Client: Here is the target, an Asp23/Gls24 family envelope stress response protein from Streptomonospora: MTADDEAGPRPPADDAAAEARRIAERVRGVPGVVRLSAGPFGTVATPGPGGRVDGVAVRGSGVEVGVVVLLGRPIPDVADEVRETVLAAVGGGGGREVHVSVEDLAEEGSGVAT

And here is the starting design, a 76-residue minibinder: SPEWRRRLLRYIANELPALPDEAWDAAVNELVDDIFSAGRRAREGGEDDRPPFRIEFPPGATPRDLARQATAVLNA

Structure prediction before any mutation:
Amino acid sequence: MTADDEAGPRPPADDAAAEARRIAERVRGVPGVVRLSAGPFGTVATPGPGGRVDGVAVRGSGVEVGVVVLLGRPIPDVADEVRETVLAAVGGGGGREVHVSVEDLAEEGSGVAT
Amino acid sequence: SPEWRRRLLRYIANELPALPDEAWDAAVNELVDDIFSAGRRAREGGEDDRPPFRIEFPPGATPRDLARQATAVLNA
């Protein structure tokens, strides 16, 4: 058992960062997601050209996503929608696992309106 | 174990199970918000050096699963 997971090869760094950016853009669009979060230790992230992608870690065995969720909707429902969104972005196949972590909650009026 | 953790653990054990099913989503949302808020305040005040709270969501997680995970975090 290794920390790097034994499932499938890890994609090249440029491909991983591009994939992480696509995933992050899709996840930001999920109703109830205020923002992505790299977590308290900054570990949910993908390095790459043009800067680090916070809130998405592309790993050999799958993808981890960290989010801040708006208080209101049932949190498990938002997390399930995030998971489905990520699965769609990575193609759904290939045995890749998707791990969704909620890193914080936000209340109405605490976030930045766009 | 700080008093805020014990209070939330008692709430999960004693008050949540007594709620009607339709109240669980809102109650668990508030519970999780309370945990995040209290943890932030404790870390800012130097009371708590545990890792920050985070919740992982397996597919189809229920409010009861979330309450169980909150129990684990509060006890960690």

What does the site look like?

Consultant: The target offers a strand, V100 to V102, between a hydrophobic patch (I75, P76, A79) and an acidic loop (E103, D104, E107). Binder I55 and F57 pair with that strand, while the binder's second helix runs from patch to loop. Both the structures and the binding outcomes drawn from them are computed, not measured.

Client: With the start as the incumbent, our best so far, what does changing the binder's D to L at position 33 do?

Consultant: It is predicted to be neutral. D33 rests against target L71, near the like charge of E107. Leucine removes that charge and also reaches target I75, but with no evident benefit, so the incumbent stays.

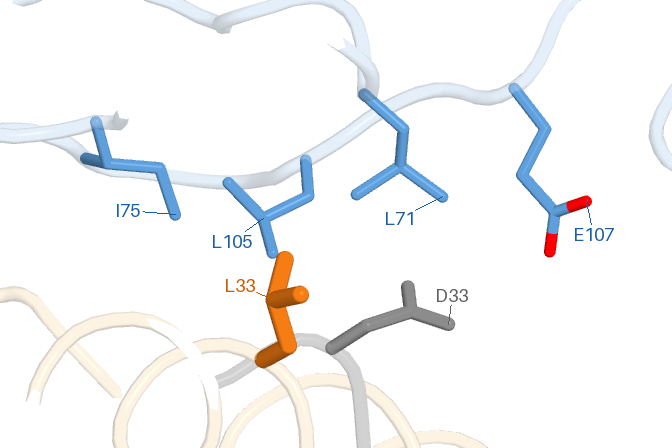
D to L at position 33, with the old side chain gray, the new one orange, and target L71, I75, L105 and E107 blue. In every panel, a dashed line is a polar contact in that particular model; only those that persist from model to model count as bonds in the text.

Client: What about N to D at position 29, I to L at position 55 and L to I at position 66?

Consultant: Predicted binding is far weaker. The original residues touch target P74, I75 and P76 and pair with V102. The mutant has no reliable placement, and no single change can be blamed from this alone.

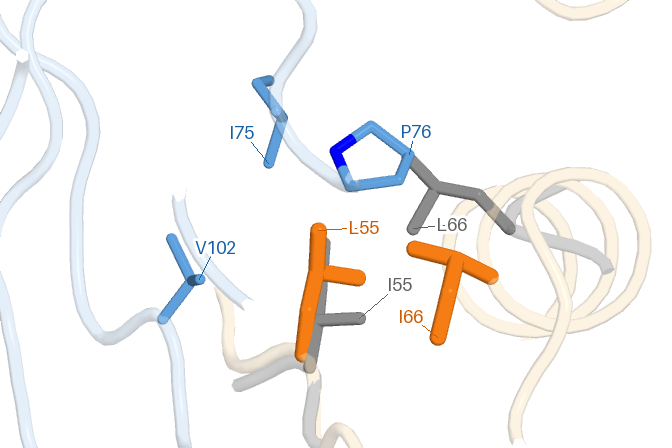
I to L at position 55 and L to I at position 66, with target I75, P76 and V102.

Client: And I to L at position 55 alone?

Consultant: This is also a far poorer predicted binder. I55 hydrogen-bonds to target V102 through its backbone, as leucine could, so the contacts don't explain why the pose becomes uncertain.

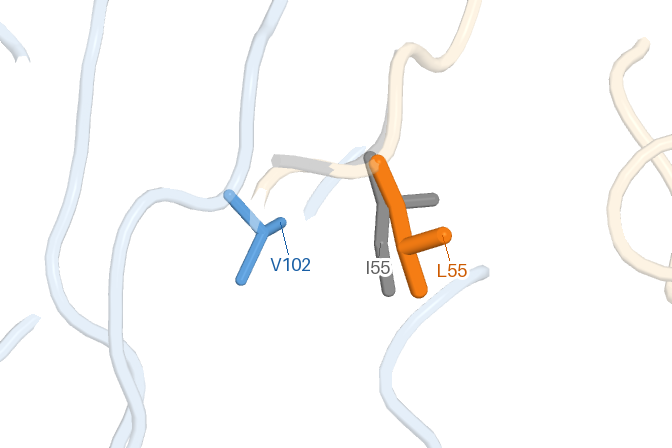
I to L at position 55, beside target V102.

Client: How does P to R at position 58 fare?

Consultant: It is expected to hurt badly. Binder P58 has no consistent target contact, yet the mutant cannot be placed with confidence. Proline may stiffen the loop just after the binder's strand.

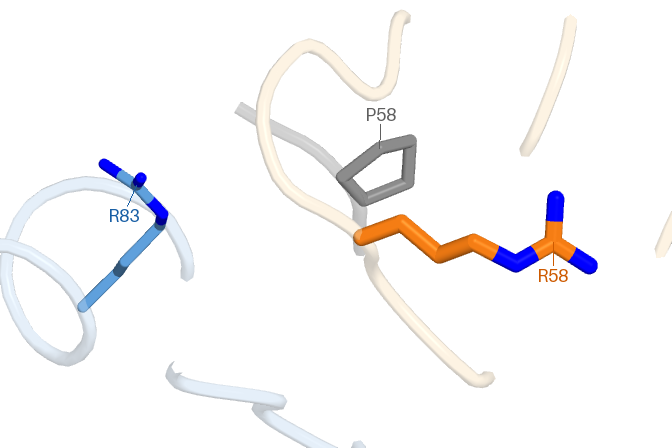
P to R at position 58, with target R83.

Client: And P to L at position 58?

Consultant: That too is predicted to be strongly deleterious, leaving no dependable pose. Since charged and hydrophobic replacements fare alike, losing proline is the likelier cause.

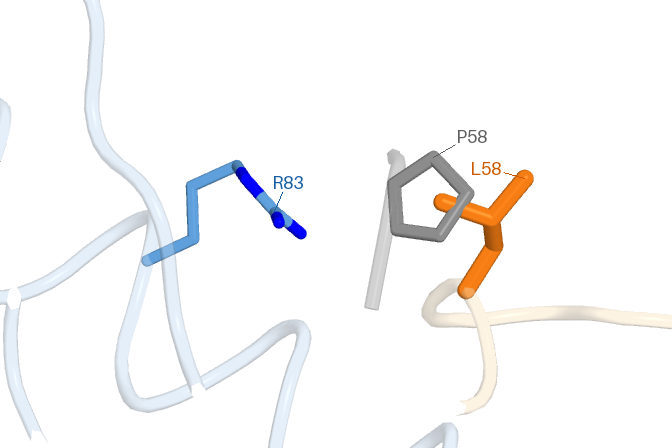
P to L at position 58, laid onto the earlier design's pose, with target R83.

Client: Suppose we combine D to T at position 33, P to H at position 52 and F to V at position 57.

Consultant: Predicted binding is about the same, so the incumbent stays. T33 adds contact with target L105, and H52 still meets target P40. V57 gives up target I75 and V102, but its backbone keeps the bond to V100 and adds one to R83. Gains and losses may cancel.

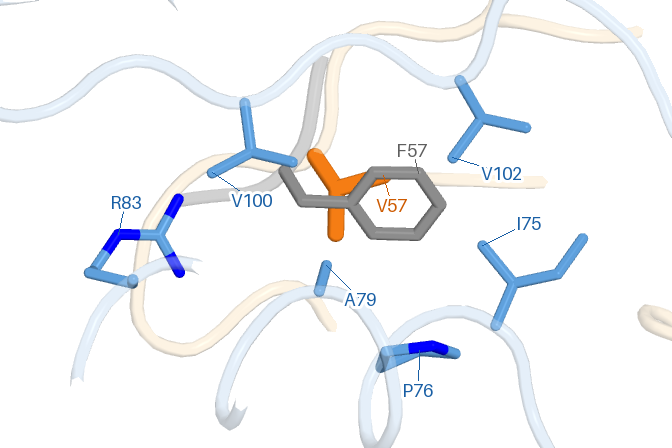
F to V at position 57, with target I75, P76, A79, R83, V100 and V102.

Client: What of P to N at position 58, G to K at position 60 and L to F at position 66?

Consultant: They are predicted to weaken binding greatly. Of the original three, only L66 steadily touches the target, at P76, and the mutant's contacts are uncertain. Losing the proline again could be enough.

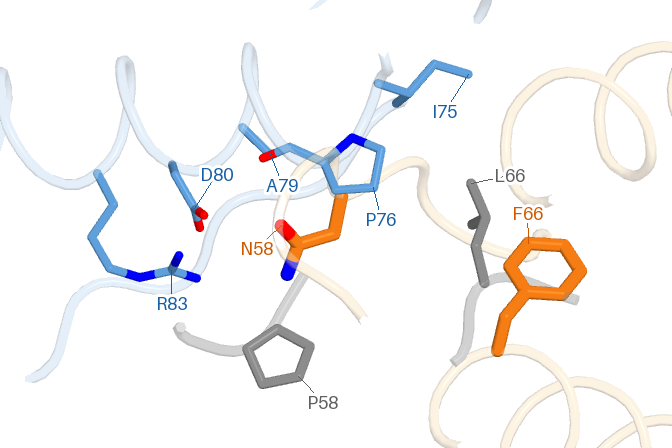
L to F at position 66 and P to N at position 58, overlaid on the earlier pose, with target P76, D80 and R83.

Client: How about V to W at position 32, G to A at position 45 and I to L at position 55?

Consultant: This mutant is a much poorer predicted binder. The incumbent's V32 touches target I75, but there is no trustworthy pose to show what tryptophan does. L55 is a suspect, given its effect alone.

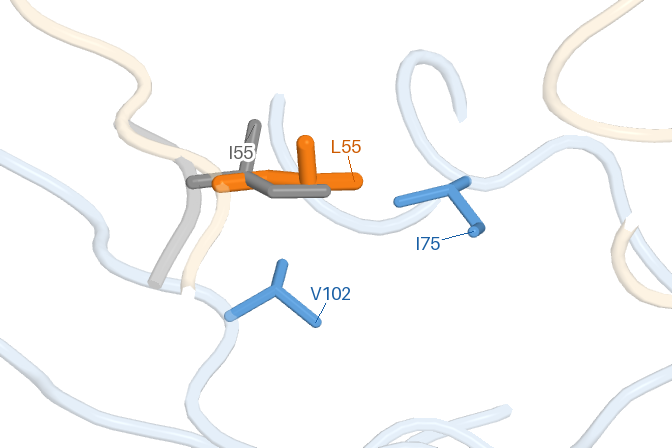
I to L at position 55, with target I75 and V102.

Client: And F to Y at position 36, E to D at position 56 and F to P at position 57?

Consultant: Together they are expected to hurt severely, and no clear pose emerges. Binder F36 lies along target V102 to L105, and F57 pairs with target V100. Proline lacks an amide hydrogen and may disrupt the strand, though its effect isn't isolated.

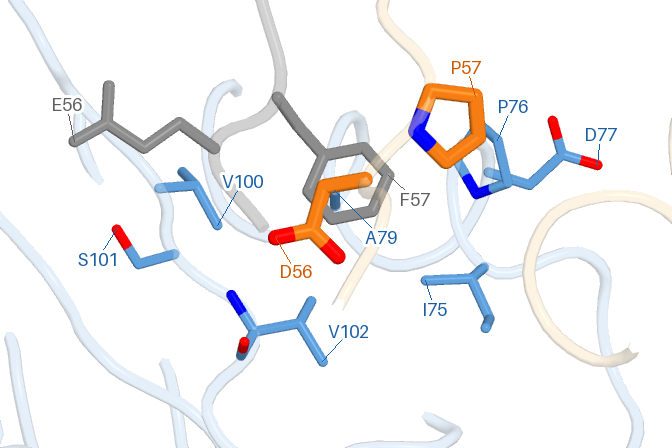
F to P at position 57 and E to D at position 56, overlaid on the earlier pose, with target P76 and V100 to V102.

Client: What about D to V at position 33, F to P at position 53 and I to L at position 55?

Consultant: This is a better predicted binder and becomes the incumbent, with all three changes. V33 sheds the charge near target E107 and touches both L71 and L105. P53 only grazes the target but may stiffen its own loop, and L55 keeps the backbone bond to target V102. No one change earns the credit, but L55 is tolerated here, so its effect appears to depend on context.

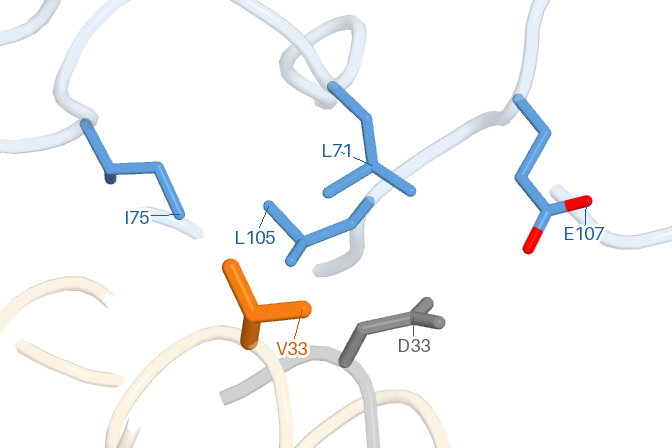
D to V at position 33, with target L71, I75, L105 and E107.

Client: From there, what does S to L at position 37 do?

Consultant: It is predicted to strengthen binding and is carried forward. Serine makes no lasting contact, whereas leucine leans on target E107, which also gains a salt bridge with binder R40. Leucine may help position that glutamate.

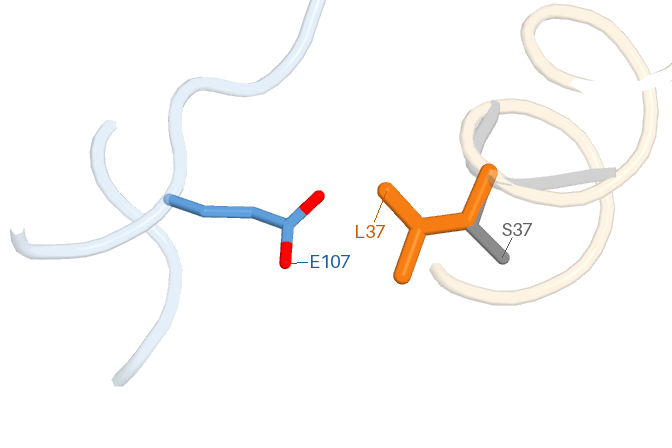
S to L at position 37, beside target E107.

Client: And L to M at position 55, F to D at position 57 and P to T at position 58?

Consultant: Predicted binding is much weaker, with no credible pose. Binder F57 covers the target's hydrophobic patch, where burying aspartate would probably be costly, but the other changes may contribute.

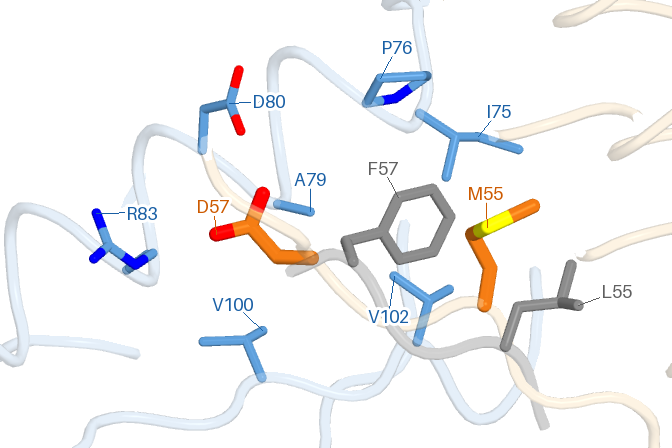
F to D at position 57 and L to M at position 55, with target I75, P76, A79 and V102.

Client: How do F to I at position 36, R to F at position 40 and R to L at position 54 fare?

Consultant: The set is predicted to be highly deleterious, and the mutant's placement is unresolved. Binder R40 forms salt bridges with target D104 and E107, as R54 does with target E64 and E103. Hydrophobic replacements cannot, and shrinking F36 may add to the loss.

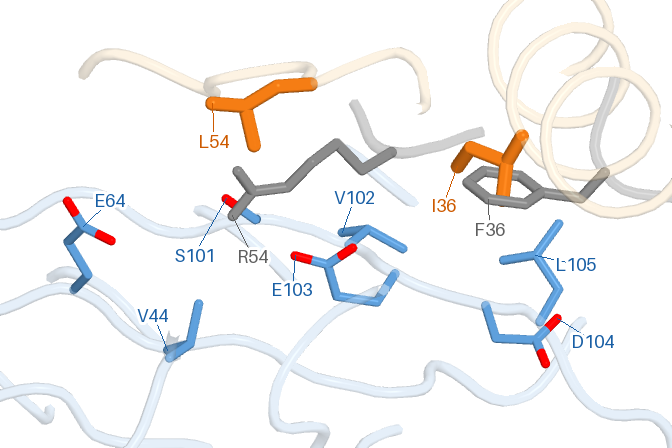
F to I at position 36 and R to L at position 54, with target E64 and S101 to L105.

Client: What about R to E at position 40?

Consultant: It is predicted to weaken binding. Arginine's salt bridges and its hydrogen bond to the backbone of target L105 give way to a negative charge near D104, which probably repels it. Binder L37 also loses target E107.

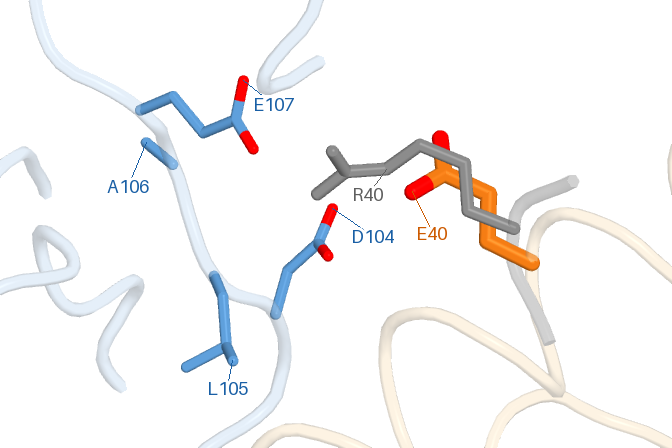
R to E at position 40, with target D104 to E107.

Client: And L to E at position 37, L to P at position 55 and L to D at position 66?

Consultant: That makes a far poorer predicted binder, without a reliable pose. Acids replace the leucines touching target E107 and P76, and proline enters the strand opposite target V102. Any of these could be responsible.

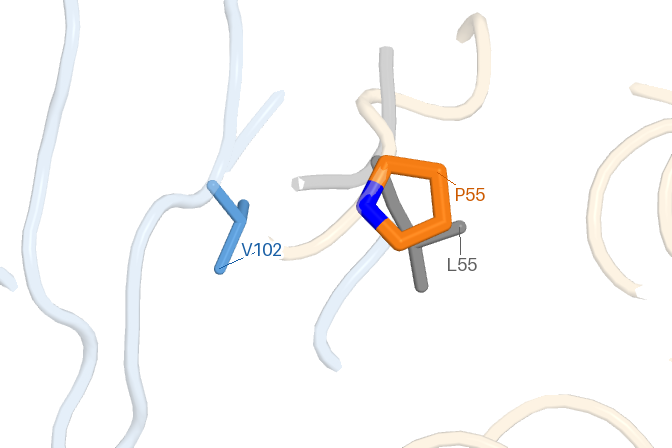
L to P at position 55, overlaid on the earlier pose, with target V102.

Client: What does V to W at position 32 do alone?

Consultant: It is expected to help, and this mutant becomes the incumbent. Tryptophan touches target I75 less than valine does, but binder N29, F36 and F57 gain contact with target P76, I75 and V100 respectively, while some other contacts go. The benefit may be indirect, through repacking. Its earlier appearance among other changes is thus a poor guide.

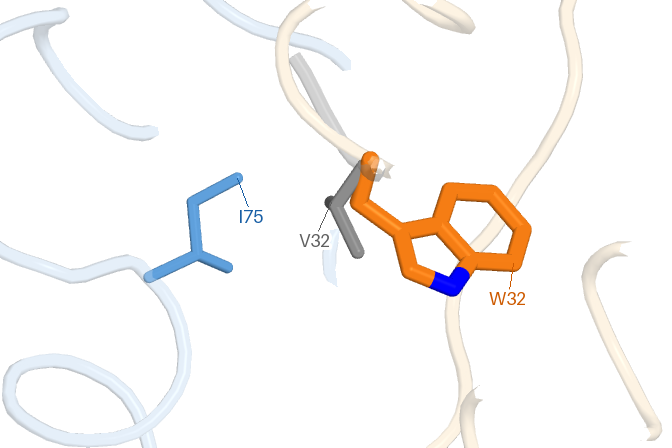
V to W at position 32, beside target I75.

Client: And L to F at position 55?

Consultant: Predicted binding is weaker. Phenylalanine keeps the backbone bond and adds packing against target I75, P76 and V102, but binder F57 loses I75 and V102. The two rings seem to compete for one patch.

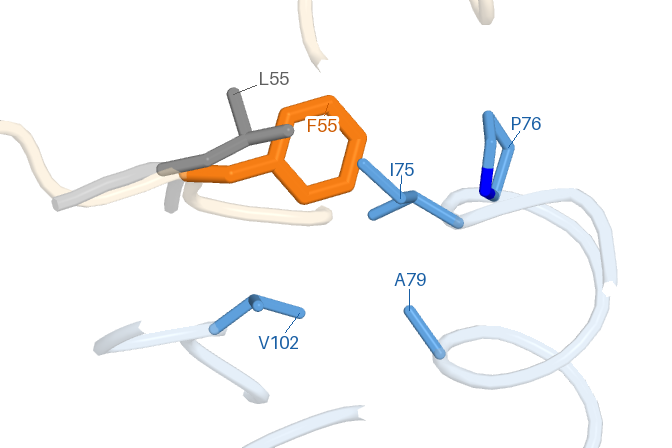
L to F at position 55, with target I75, P76, A79 and V102.

Client: How about E to S at position 56?

Consultant: The change is predicted to be neutral and isn't kept. Glutamate lies against target H99, while serine only brushes V100 and S101, suggesting that the H99 contact matters little.

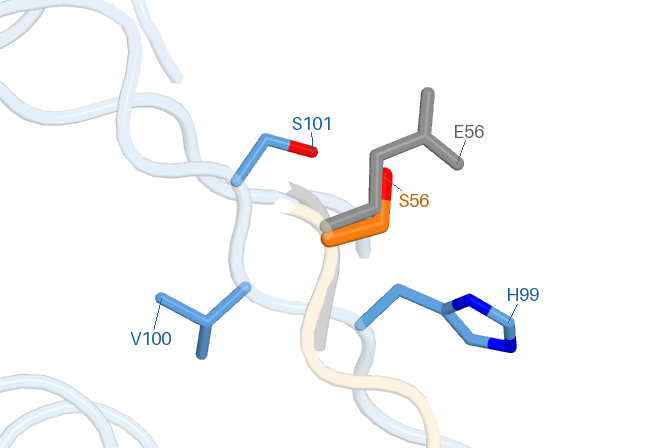
E to S at position 56, with target H99, V100 and S101.

Client: And F to R at position 36?

Consultant: It is expected to hurt greatly. Arginine gains a salt bridge with target D104 and a hydrogen bond to the E103 backbone, but loses I75 and V102, and binder L37 leaves target E107. The polar gains apparently cannot replace the ring's hydrophobic packing.

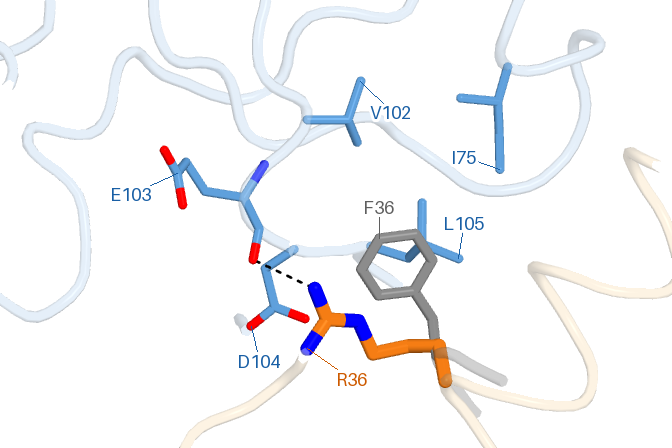
F to R at position 36, with target I75, V102 to L105 and E107.

Client: Which design is best overall?

Consultant: The incumbent carrying W32, V33, L37, P53 and L55, a far better predicted binder than the start: SPEWRRRLLRYIANELPALPDEAWDAAVNELWVDIFLAGRRAREGGEDDRPPPRLEFPPGATPRDLARQATAVLNA

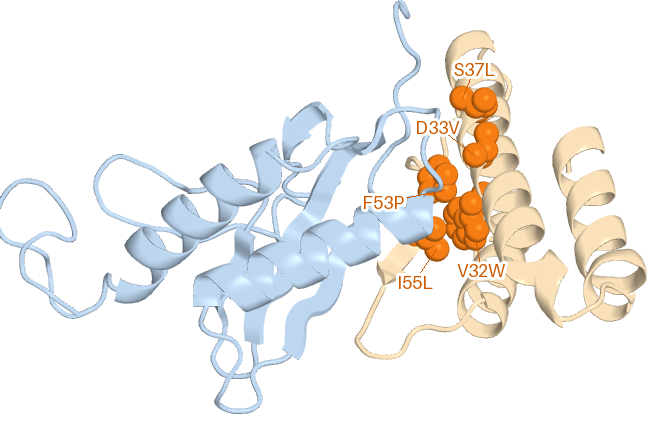
The final complex, with the target pale blue, the binder pale orange and side chains that differ from the start as orange spheres.

Client: So what does this target want from a binder?

Consultant: The predictions favor a binder strand whose positions 55 and 57 pair with target V102 and V100, with F36 and F57 covering the hydrophobic surface around target I75 and V102. They favor R40 and R54 facing the target's acids, hydrophobic residues at binder positions 33 and 37, tryptophan at 32 and proline at 58. Position 56 looks more forgiving.

They disfavor an acid at binder position 40, arginine at 36, phenylalanine at 55 and probably proline within the strand. Even leucine at 55 is tolerated only in designs that also carry V33 and P53.